# Minibinder edits against a Streptomyces DUF6215 domain-containing protein

The target is a DUF6215 domain-containing protein from Streptomyces.

Target sequence: MLSGTELCETLHRPDLAALLGTPGERAKSANGSDSTVGSGSDAIAIPSAEVEFETYTVTLAATYDGRPVAGSMAYPGNDARRVTALGRPAVLYSDRTISISFRLDGSDASSGGPGLPVRTLSVAQDAKDGGGSFEVSLWRTDGMVPDDAVLLRVAEKVLPTVPGWAGRR

Starting minibinder: GKELRVELLGTPKRDPADESLMLAKFDREVRKMTPEERENVLRELREEPPPAFTPEMVEAAIRIVEGLPPPPPYKYHNLIN

Folding the sequences together gives this model.
């Protein structure tokens, strides 16, 4: 099972800004998480990582829930579309962030706006879609919808470098 | 005014992993704040917490501002400072 550190090191590659189409930008942050959902024998590990730039934020997560990607949620308003990515079953879909603001100068009332549009690619961890997925998500600071071409370019370069990728049939 | 903005990925599935990534960013930014800025954020968390925060997220954020580790289930780290 991958760790948040392994995913963050994989995602925070020297050419990431160029893959995003913003060469010359430097990462403002690179963070990993090793949180789980549930407890005991039902716990699901979802290690994840996030790298933030001026223009884009990109995340990478691995979901060890034993569920096939082809059977995942389709169409409750998320524009889900089944695709093949890196020879594996995958789904492209829309999401949104929740924007949260804190006032640093003591002024009143958060003015957090609507969340930012997200595009996500969920890719099966193996070619047989035997359970589990990787998620690559992308959003823009300016609130425009990210181009799927950028998301796919990032995913196609990053995912093969995830430790153990080639051994997952 | 001067503000800190963070994004929480929450739909269609929100979980402690997404919350931990947001808290990791928040923690890094708290380390850059002046004592006055931290006090302002702490007051906001106590008096008018973000509506999207569960009580557990509010407690975690307060602990982070106070220099304490967040409670379970939050577990994160920053690779660049």
């Amino acid at each position: 099972m991958l760790s948040g550190t392994e995913l963050c090191e994989t995602l925070h590659r020297p050419d990431l800004a160029a893959l995003l189409g913003t060469p010359g930008e430097r990462a403002k942050s690179a963070n990993g998480s090793d949180s789980t959902v549930g407890s005991g024998s039902d716990a699901i590990a979802i290690p994840s990582a996030e790298v933030e730039f001026e223009t884009y934020t990109v995340t990478l997560a691995a979901t060890y829930d034993g569920r096939p990607v082809a059977g995942s949620m389709a169409y409750p308003g998320n524009d889900a579309r089944r695709v093949t990515a890196l020879g594996r079953p995958a789904v492209l879909y829309s999401d949104r962030t929740i924007s949260i603001s804190f006032r640093l100068d003591g002024s009143d009332a958060s003015s957090g706006g609507p969340g930012l549009p997200v595009r996500t690619l969920s890719v099966a961890q193996d070619a047989k879609d035997g359970g589990g997925s990787f998620e690559v998500s992308l959003w823009r600071t300016d609130g425009m919808v990210p181009d799927d071409a950028v998301l796919l370019r990032v995913a196609e370069k990053v995912l093969p470098t995830v430790p153990g990728w080639a051994g997952r049939r | 005014g001067k503000e800190l903005r963070v994004e929480l990925l929450g739909t269609p599935k929100r979980d402690p992993a997404d919350e931990s990534l947001m808290l990791a960013k928040f923690d890094r930014e708290v380390r850059k704040m002046t004592p006055e800025e931290r006090e302002n954020v702490l007051r906001e968390l106590r008096e008018e917490p973000p509506p999207a925060f569960t009580p557990e997220m509010v407690e975690a954020a307060i602990r982070i501002v106070e220099g304490l580790p967040p409670p379970p289930p939050y577990k994160y780290h920053n690779l660049i400072n």

None of these binders has been made or assayed, so all structures and effects on binding are computed predictions.

## The first helix and the C-terminal segment

Trial 1 combines S20W and P73V, and the result is expected to be a much weaker binder than the starting design. Binder S20, in the first helix, hydrogen bonds to target S35, as does the backbone of loop residue P73. Neither replacement keeps a steady contact. Tryptophan may be too bulky for this small polar site, but the loss of proline's rigidity could also matter.

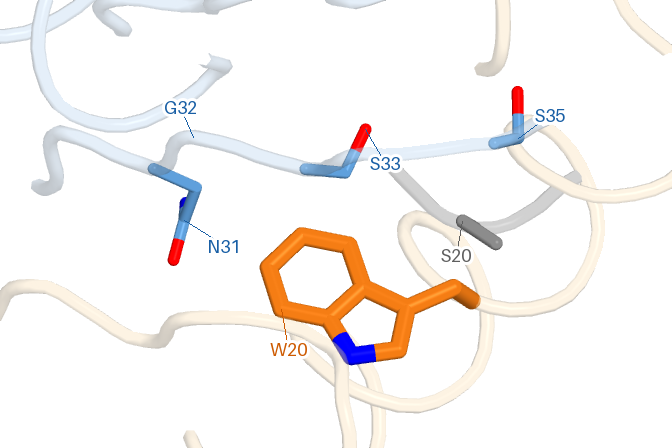
S20W near target N31, G32, S33 and S35, with the old side chain in gray, the new one in orange and target residues in blue. Throughout, dashed lines are the polar contacts of just the one model drawn; only those that persist from model to model count as bonds in the text.

Trial 2 pairs L8R with L79V and is also expected to give a much weaker binder. In the binder's first strand, R8 keeps the backbone hydrogen bond and side-chain contact with target I98 but loses I100. Near the C-terminus, the shorter V79 retains target C8 and the backbone bond to A30, but no longer nestles against A30. Both edits give up nonpolar contact, so either could be responsible.

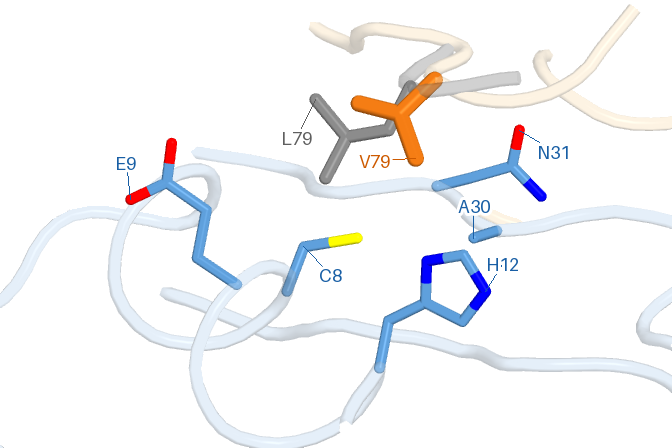
L79V with target C8, E9, H12, A30 and N31.

## The N-terminal strand and its neighbours

With G1F and E44D, trial 3 is expected to be about as strong a binder as the starting design. F1 leans on target R103, which the glycine only grazes. In the second helix, the shorter D44 gives up target F102 and the hydrogen bond to the R103 backbone, touching A109 instead. The gains and losses may cancel, and neither edit is kept.

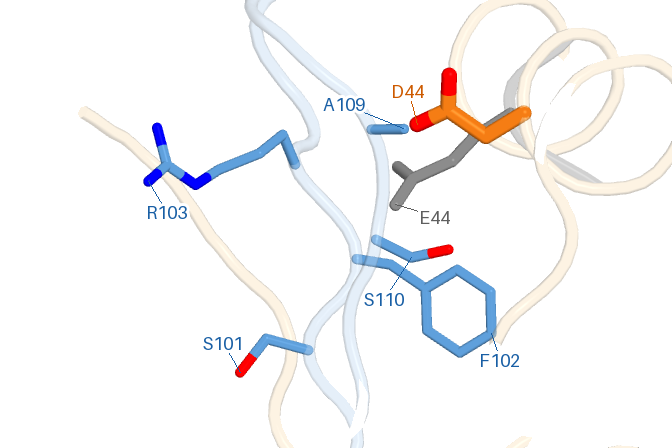
E44D with target S101, F102, R103, A109 and S110.

Trial 4 is V6N alone, and a much weaker binder is expected. Binder V6 pairs its backbone with target I100 and rests against that side chain, whereas the variant cannot be placed reliably on the target. Valine is nonpolar and favors strands, so a polar asparagine plausibly undermines both the packing and the pairing.

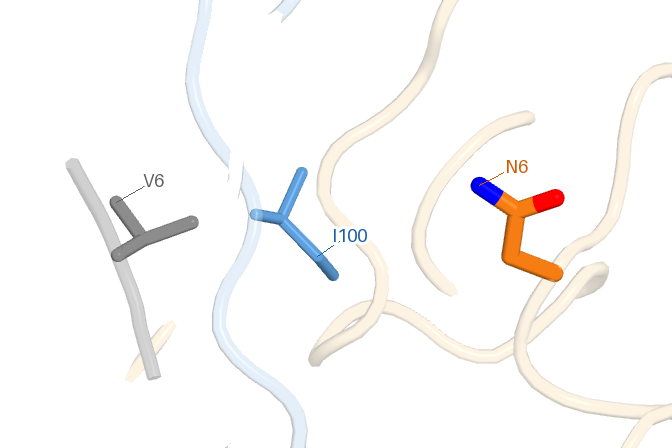
V6N beside target I100, with the variant laid onto the earlier design's pose.

L8F and D15E, in trial 5, are expected to make a weaker binder. F8 preserves leucine's contacts with target I98 and I100, while E15, in the following loop, all but leaves target V37. Binder V6 also loses its side-chain contact with I100. The larger ring may nudge the strand, though its effect cannot be separated from that of D15E.

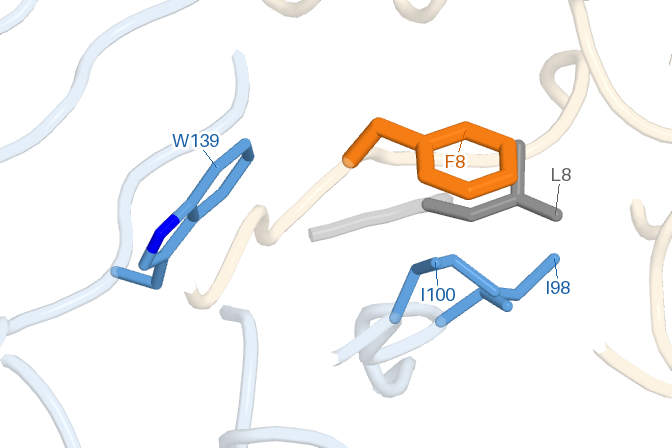
L8F with target I98, I100 and W139.

Trial 6 introduces E3N and A52R, for what is expected to be a much weaker binder. Binder E3 forms a salt bridge with target R103, which the neutral N3 only brushes. Loop residue R52 reaches target I100 as well as I98, while binder V6 and L8 lose their respective packing with those residues. A long, charged side chain may be intruding on a hydrophobic patch, but the edits are not tested separately.

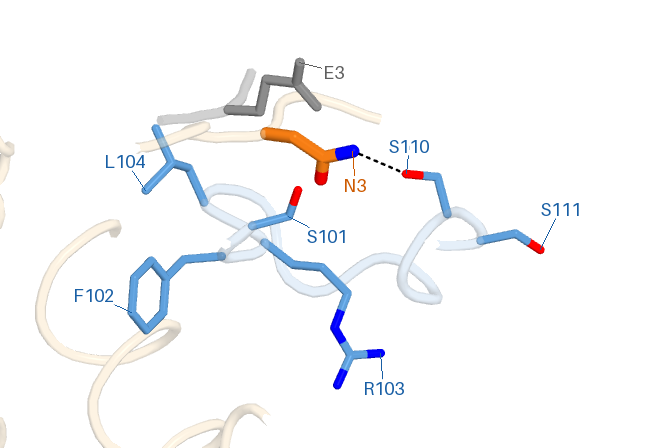
E3N with target S101, F102, R103, L104, S110 and S111.

## The two binder strands

Y76Q, the only edit in trial 7, is expected to yield a weaker binder. Binder Y76, in the second strand, makes only glancing contact with target G32 and S33, and Q76 has no steady partner. So little direct contact hardly explains the result. Packing is also lost at binder V6, L8 and A17, suggesting that the tyrosine supports the binder's own shape.

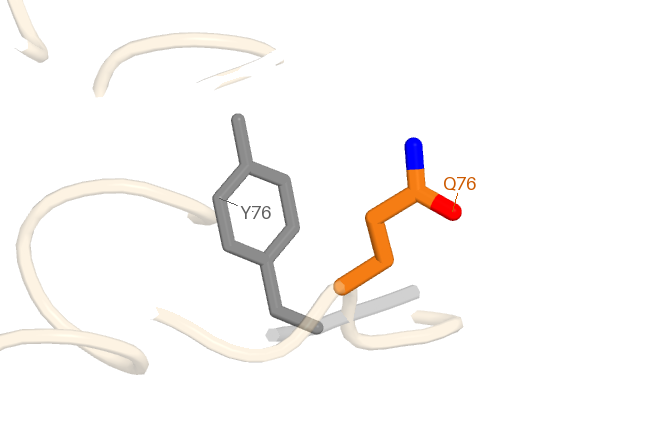
Y76Q, with the old binder laid onto the new pose and no target residue close enough to draw.

Trial 8 makes the edit E3R, which is expected to produce a stronger binder. The salt bridge to target R103 goes, but R3 lies against that residue and hydrogen bonds to target S101 and the backbone of S110. Arginines can stack despite their like charges, and the long side chain reaches polar groups that glutamate does not. Reach and hydrogen bonding seem to count for more here than opposite charge. This variant becomes the working design.

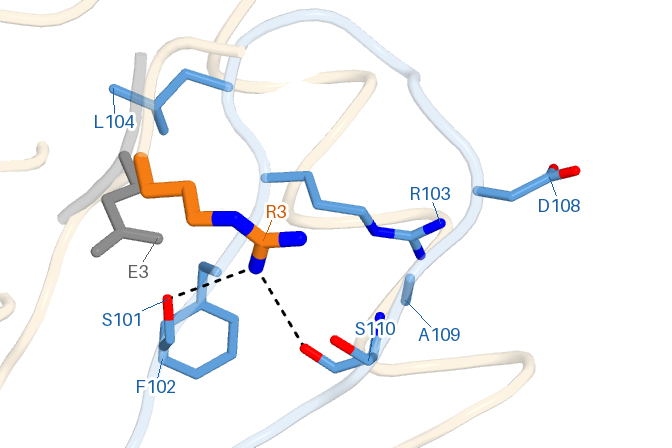
E3R with target S101, F102, R103, L104, D108, A109 and S110.

## The first helix and the central strand pairing

Trial 9 adds G10Y and L21V, and the variant is expected to be a much weaker binder than the working design. Binder L21 spans target N31 to S33 and S48 to E50, while the shorter V21 merely skims S33 and S35. In the loop after the first strand, Y10 touches target I98 but loses glycine's backbone bond to R96. Either the lost coverage or a reshaped loop could account for the drop.

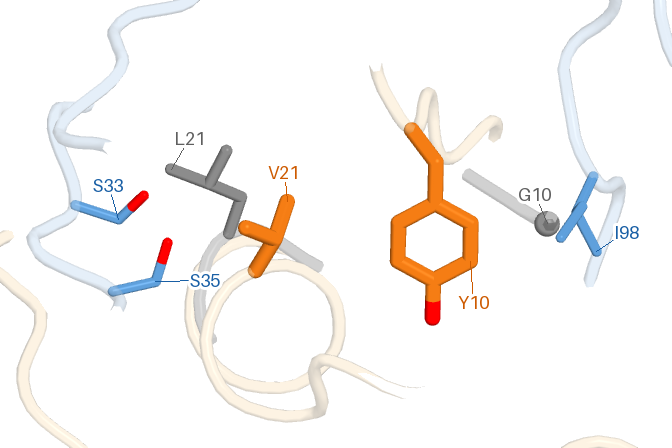
L21V and G10Y with target S33, S35 and I98, the old binder laid onto the new pose.

A much weaker binder is also expected from V6R in trial 10. Valine's backbone pairing and packing with target I100 give way to a complex with no dependable pose. Arginine differs greatly from asparagine in size, but both put a polar group where a compact hydrophobic one seems to be needed.

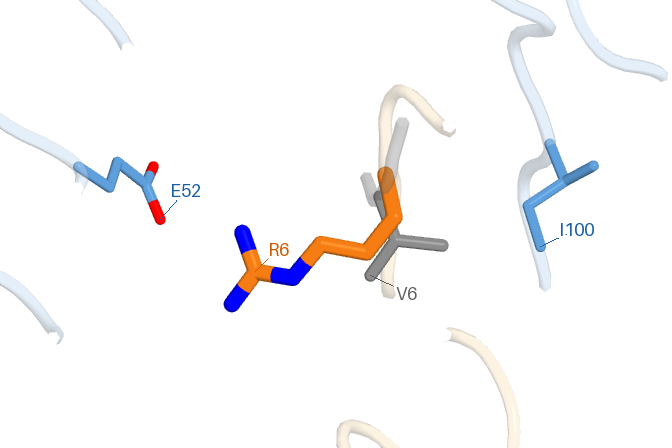
V6R with target E52 and I100.

After A24G in trial 11, the expected binding strength is essentially unchanged. The methyl group of binder A24 rests on target N31, and glycine leaves only a faint contact. That methyl appears to contribute little, and the working design keeps its alanine.

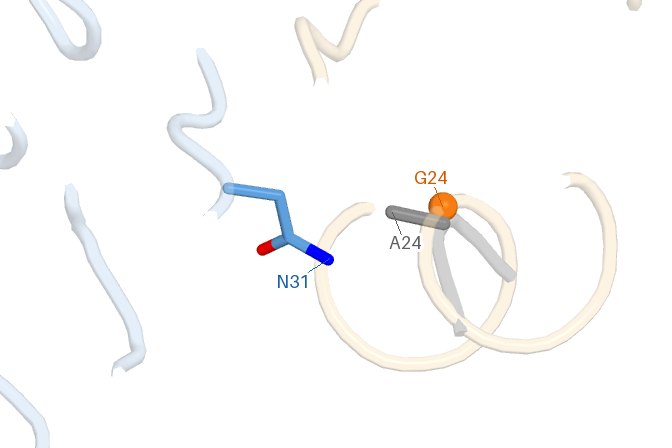
A24G beside target N31.

Trial 12, with E7N and L79F, is expected to be a much weaker binder. Binder E7 hydrogen bonds to target T97 and S99 and lies across L116 and W139. The shorter N7 keeps the other partners but loses S99. F79 loses both target C8 and the backbone bond to A30, perhaps because the ring does not fit. Either edit could carry the cost.

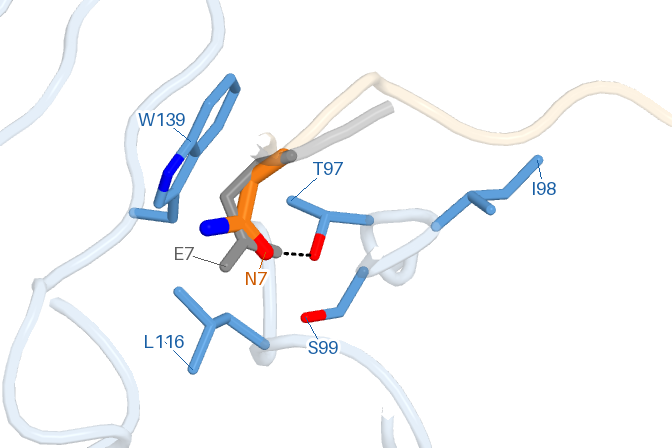
E7N with target T97, I98, S99, L116 and W139.

S20T and F26Y look conservative, yet trial 13 is expected to give a much weaker binder. T20 keeps the hydrogen bond to target S35 and adds contact with S33, while Y26 stays against target F102. These contacts do not explain the loss. Threonine's branching can strain a helix and tyrosine's hydroxyl can be costly to bury, but both are only possibilities.

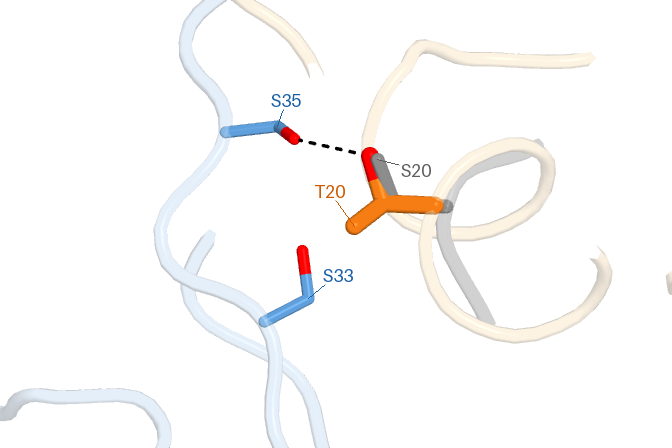
S20T with target S33 and S35.

## The second helix and second strand

In trial 14, E44Q and K75R together are expected to make a stronger binder. In the working design, binder E44 forms a salt bridge with target R103. Q44 trades this for packing against R103, keeping both the F102 contact and the hydrogen bond to the R103 backbone. R75 preserves lysine's contacts with target S33 and D34 but loses a backbone hydrogen bond to S35. The contacts give no clear reason for the gain, and neither edit can be credited alone. Both join E3R in the working design.

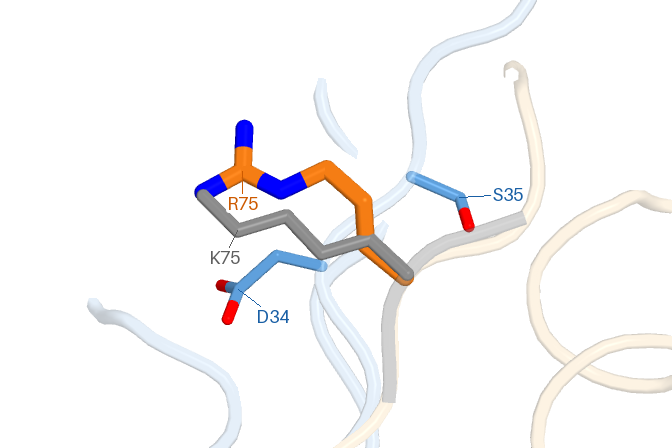
K75R with target D34 and S35.

## The first strand and first helix

Trial 15 tries V6R on the updated working design, and it is again expected to be a much weaker binder. This time there is a pose, but R6 scarcely meets target I100 and the backbone pairing there is gone. Binder S20, K25 and R28 also lose their polar links to the target, so the disturbance seems to spread into the first helix.

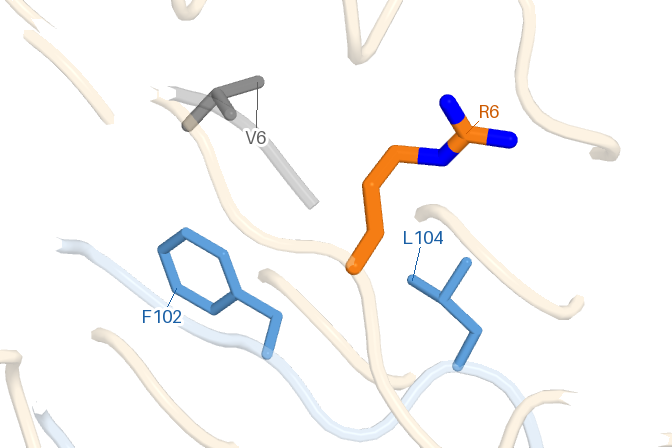
V6R with target F102 and L104, the old binder laid onto the new pose.

S20A stands alone in trial 16, where the expectation is a much weaker binder. Removing the hydroxyl removes the hydrogen bond to target S35, leaving A20 in slight contact with S33. Nearby, binder A17 loses target I46 and L21 loses E50. Alanine suits helices, so the missing bond is a likely cause, although trial 13 shows that keeping it does not guarantee a good outcome.

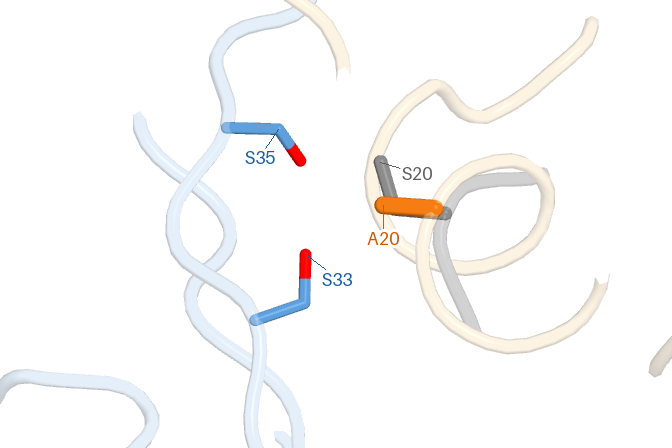
S20A with target S33 and S35.

Trial 17 combines R5P and L8M and is expected to leave a much weaker binder. Binder R5 has only marginal contact with the target and L8 pairs with target I98, but the variant finds no reliable pose. Proline lacks a backbone NH and fits poorly within strands, making it the likelier culprit, though L8M is not tested alone.

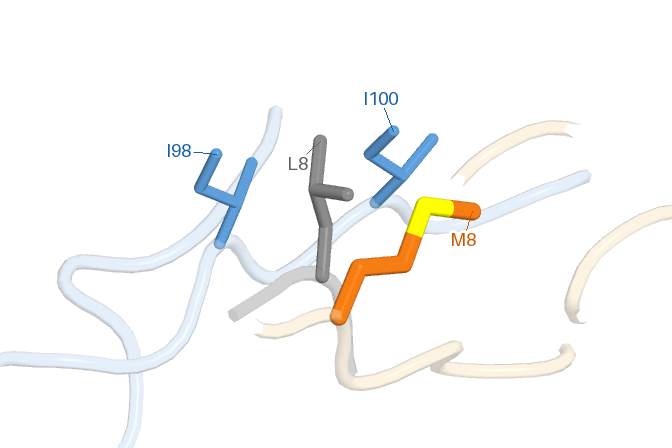
L8M with target I98 and I100.

## What this target wants from a binder

The best design is the one from trial 14, carrying E3R, E44Q and K75R. It is expected to be a much stronger binder than the starting design, and its modelled interface is confident.

Final sequence: GKRLRVELLGTPKRDPADESLMLAKFDREVRKMTPEERENVLRQLREEPPPAFTPEMVEAAIRIVEGLPPPPPYRYHNLIN

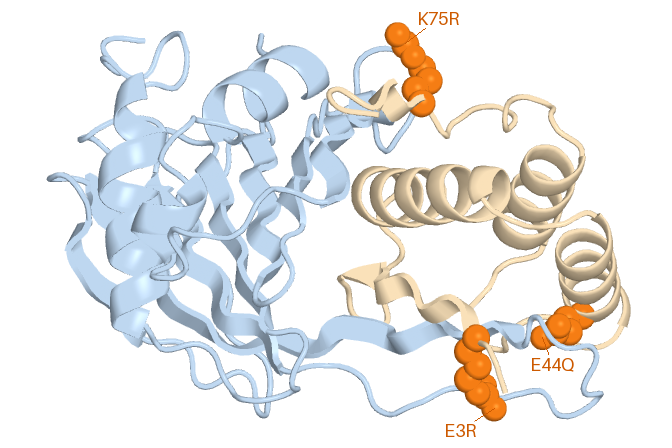
The final complex, with the target in pale blue, the binder in pale orange and the side chains that differ from the start as orange spheres.

The predictions favor an intact strand pairing, with binder K2, L4, V6 and L8 bonded to the backbones of target L104, F102, I100 and I98. The clearest preference is for compact, nonpolar valine at position 6. L8 and E7 are worth keeping, though their replacements appear only in paired edits. Binder F26, V41, L45, P50, A52 and F53 supply the nonpolar cover for target I98, I100 and F102.

On the neighbouring target strands, the predictions favor a small hydroxyl at binder position 20, facing S35, and leucine at 21, while the methyl of A24 seems dispensable. Binder R75, H77 and L79 pair with target D34, G32 and A30, and tyrosine is preferred at 76 despite its slight contact.

Around target R103, an acidic partner appears unnecessary: arginine is favored at binder position 3, and glutamine at 44 in combination with R75. The predictions argue against polar residues at position 6 and, less directly, against proline in the first strand, a long charged side chain at 52 and size changes at 21 or 79.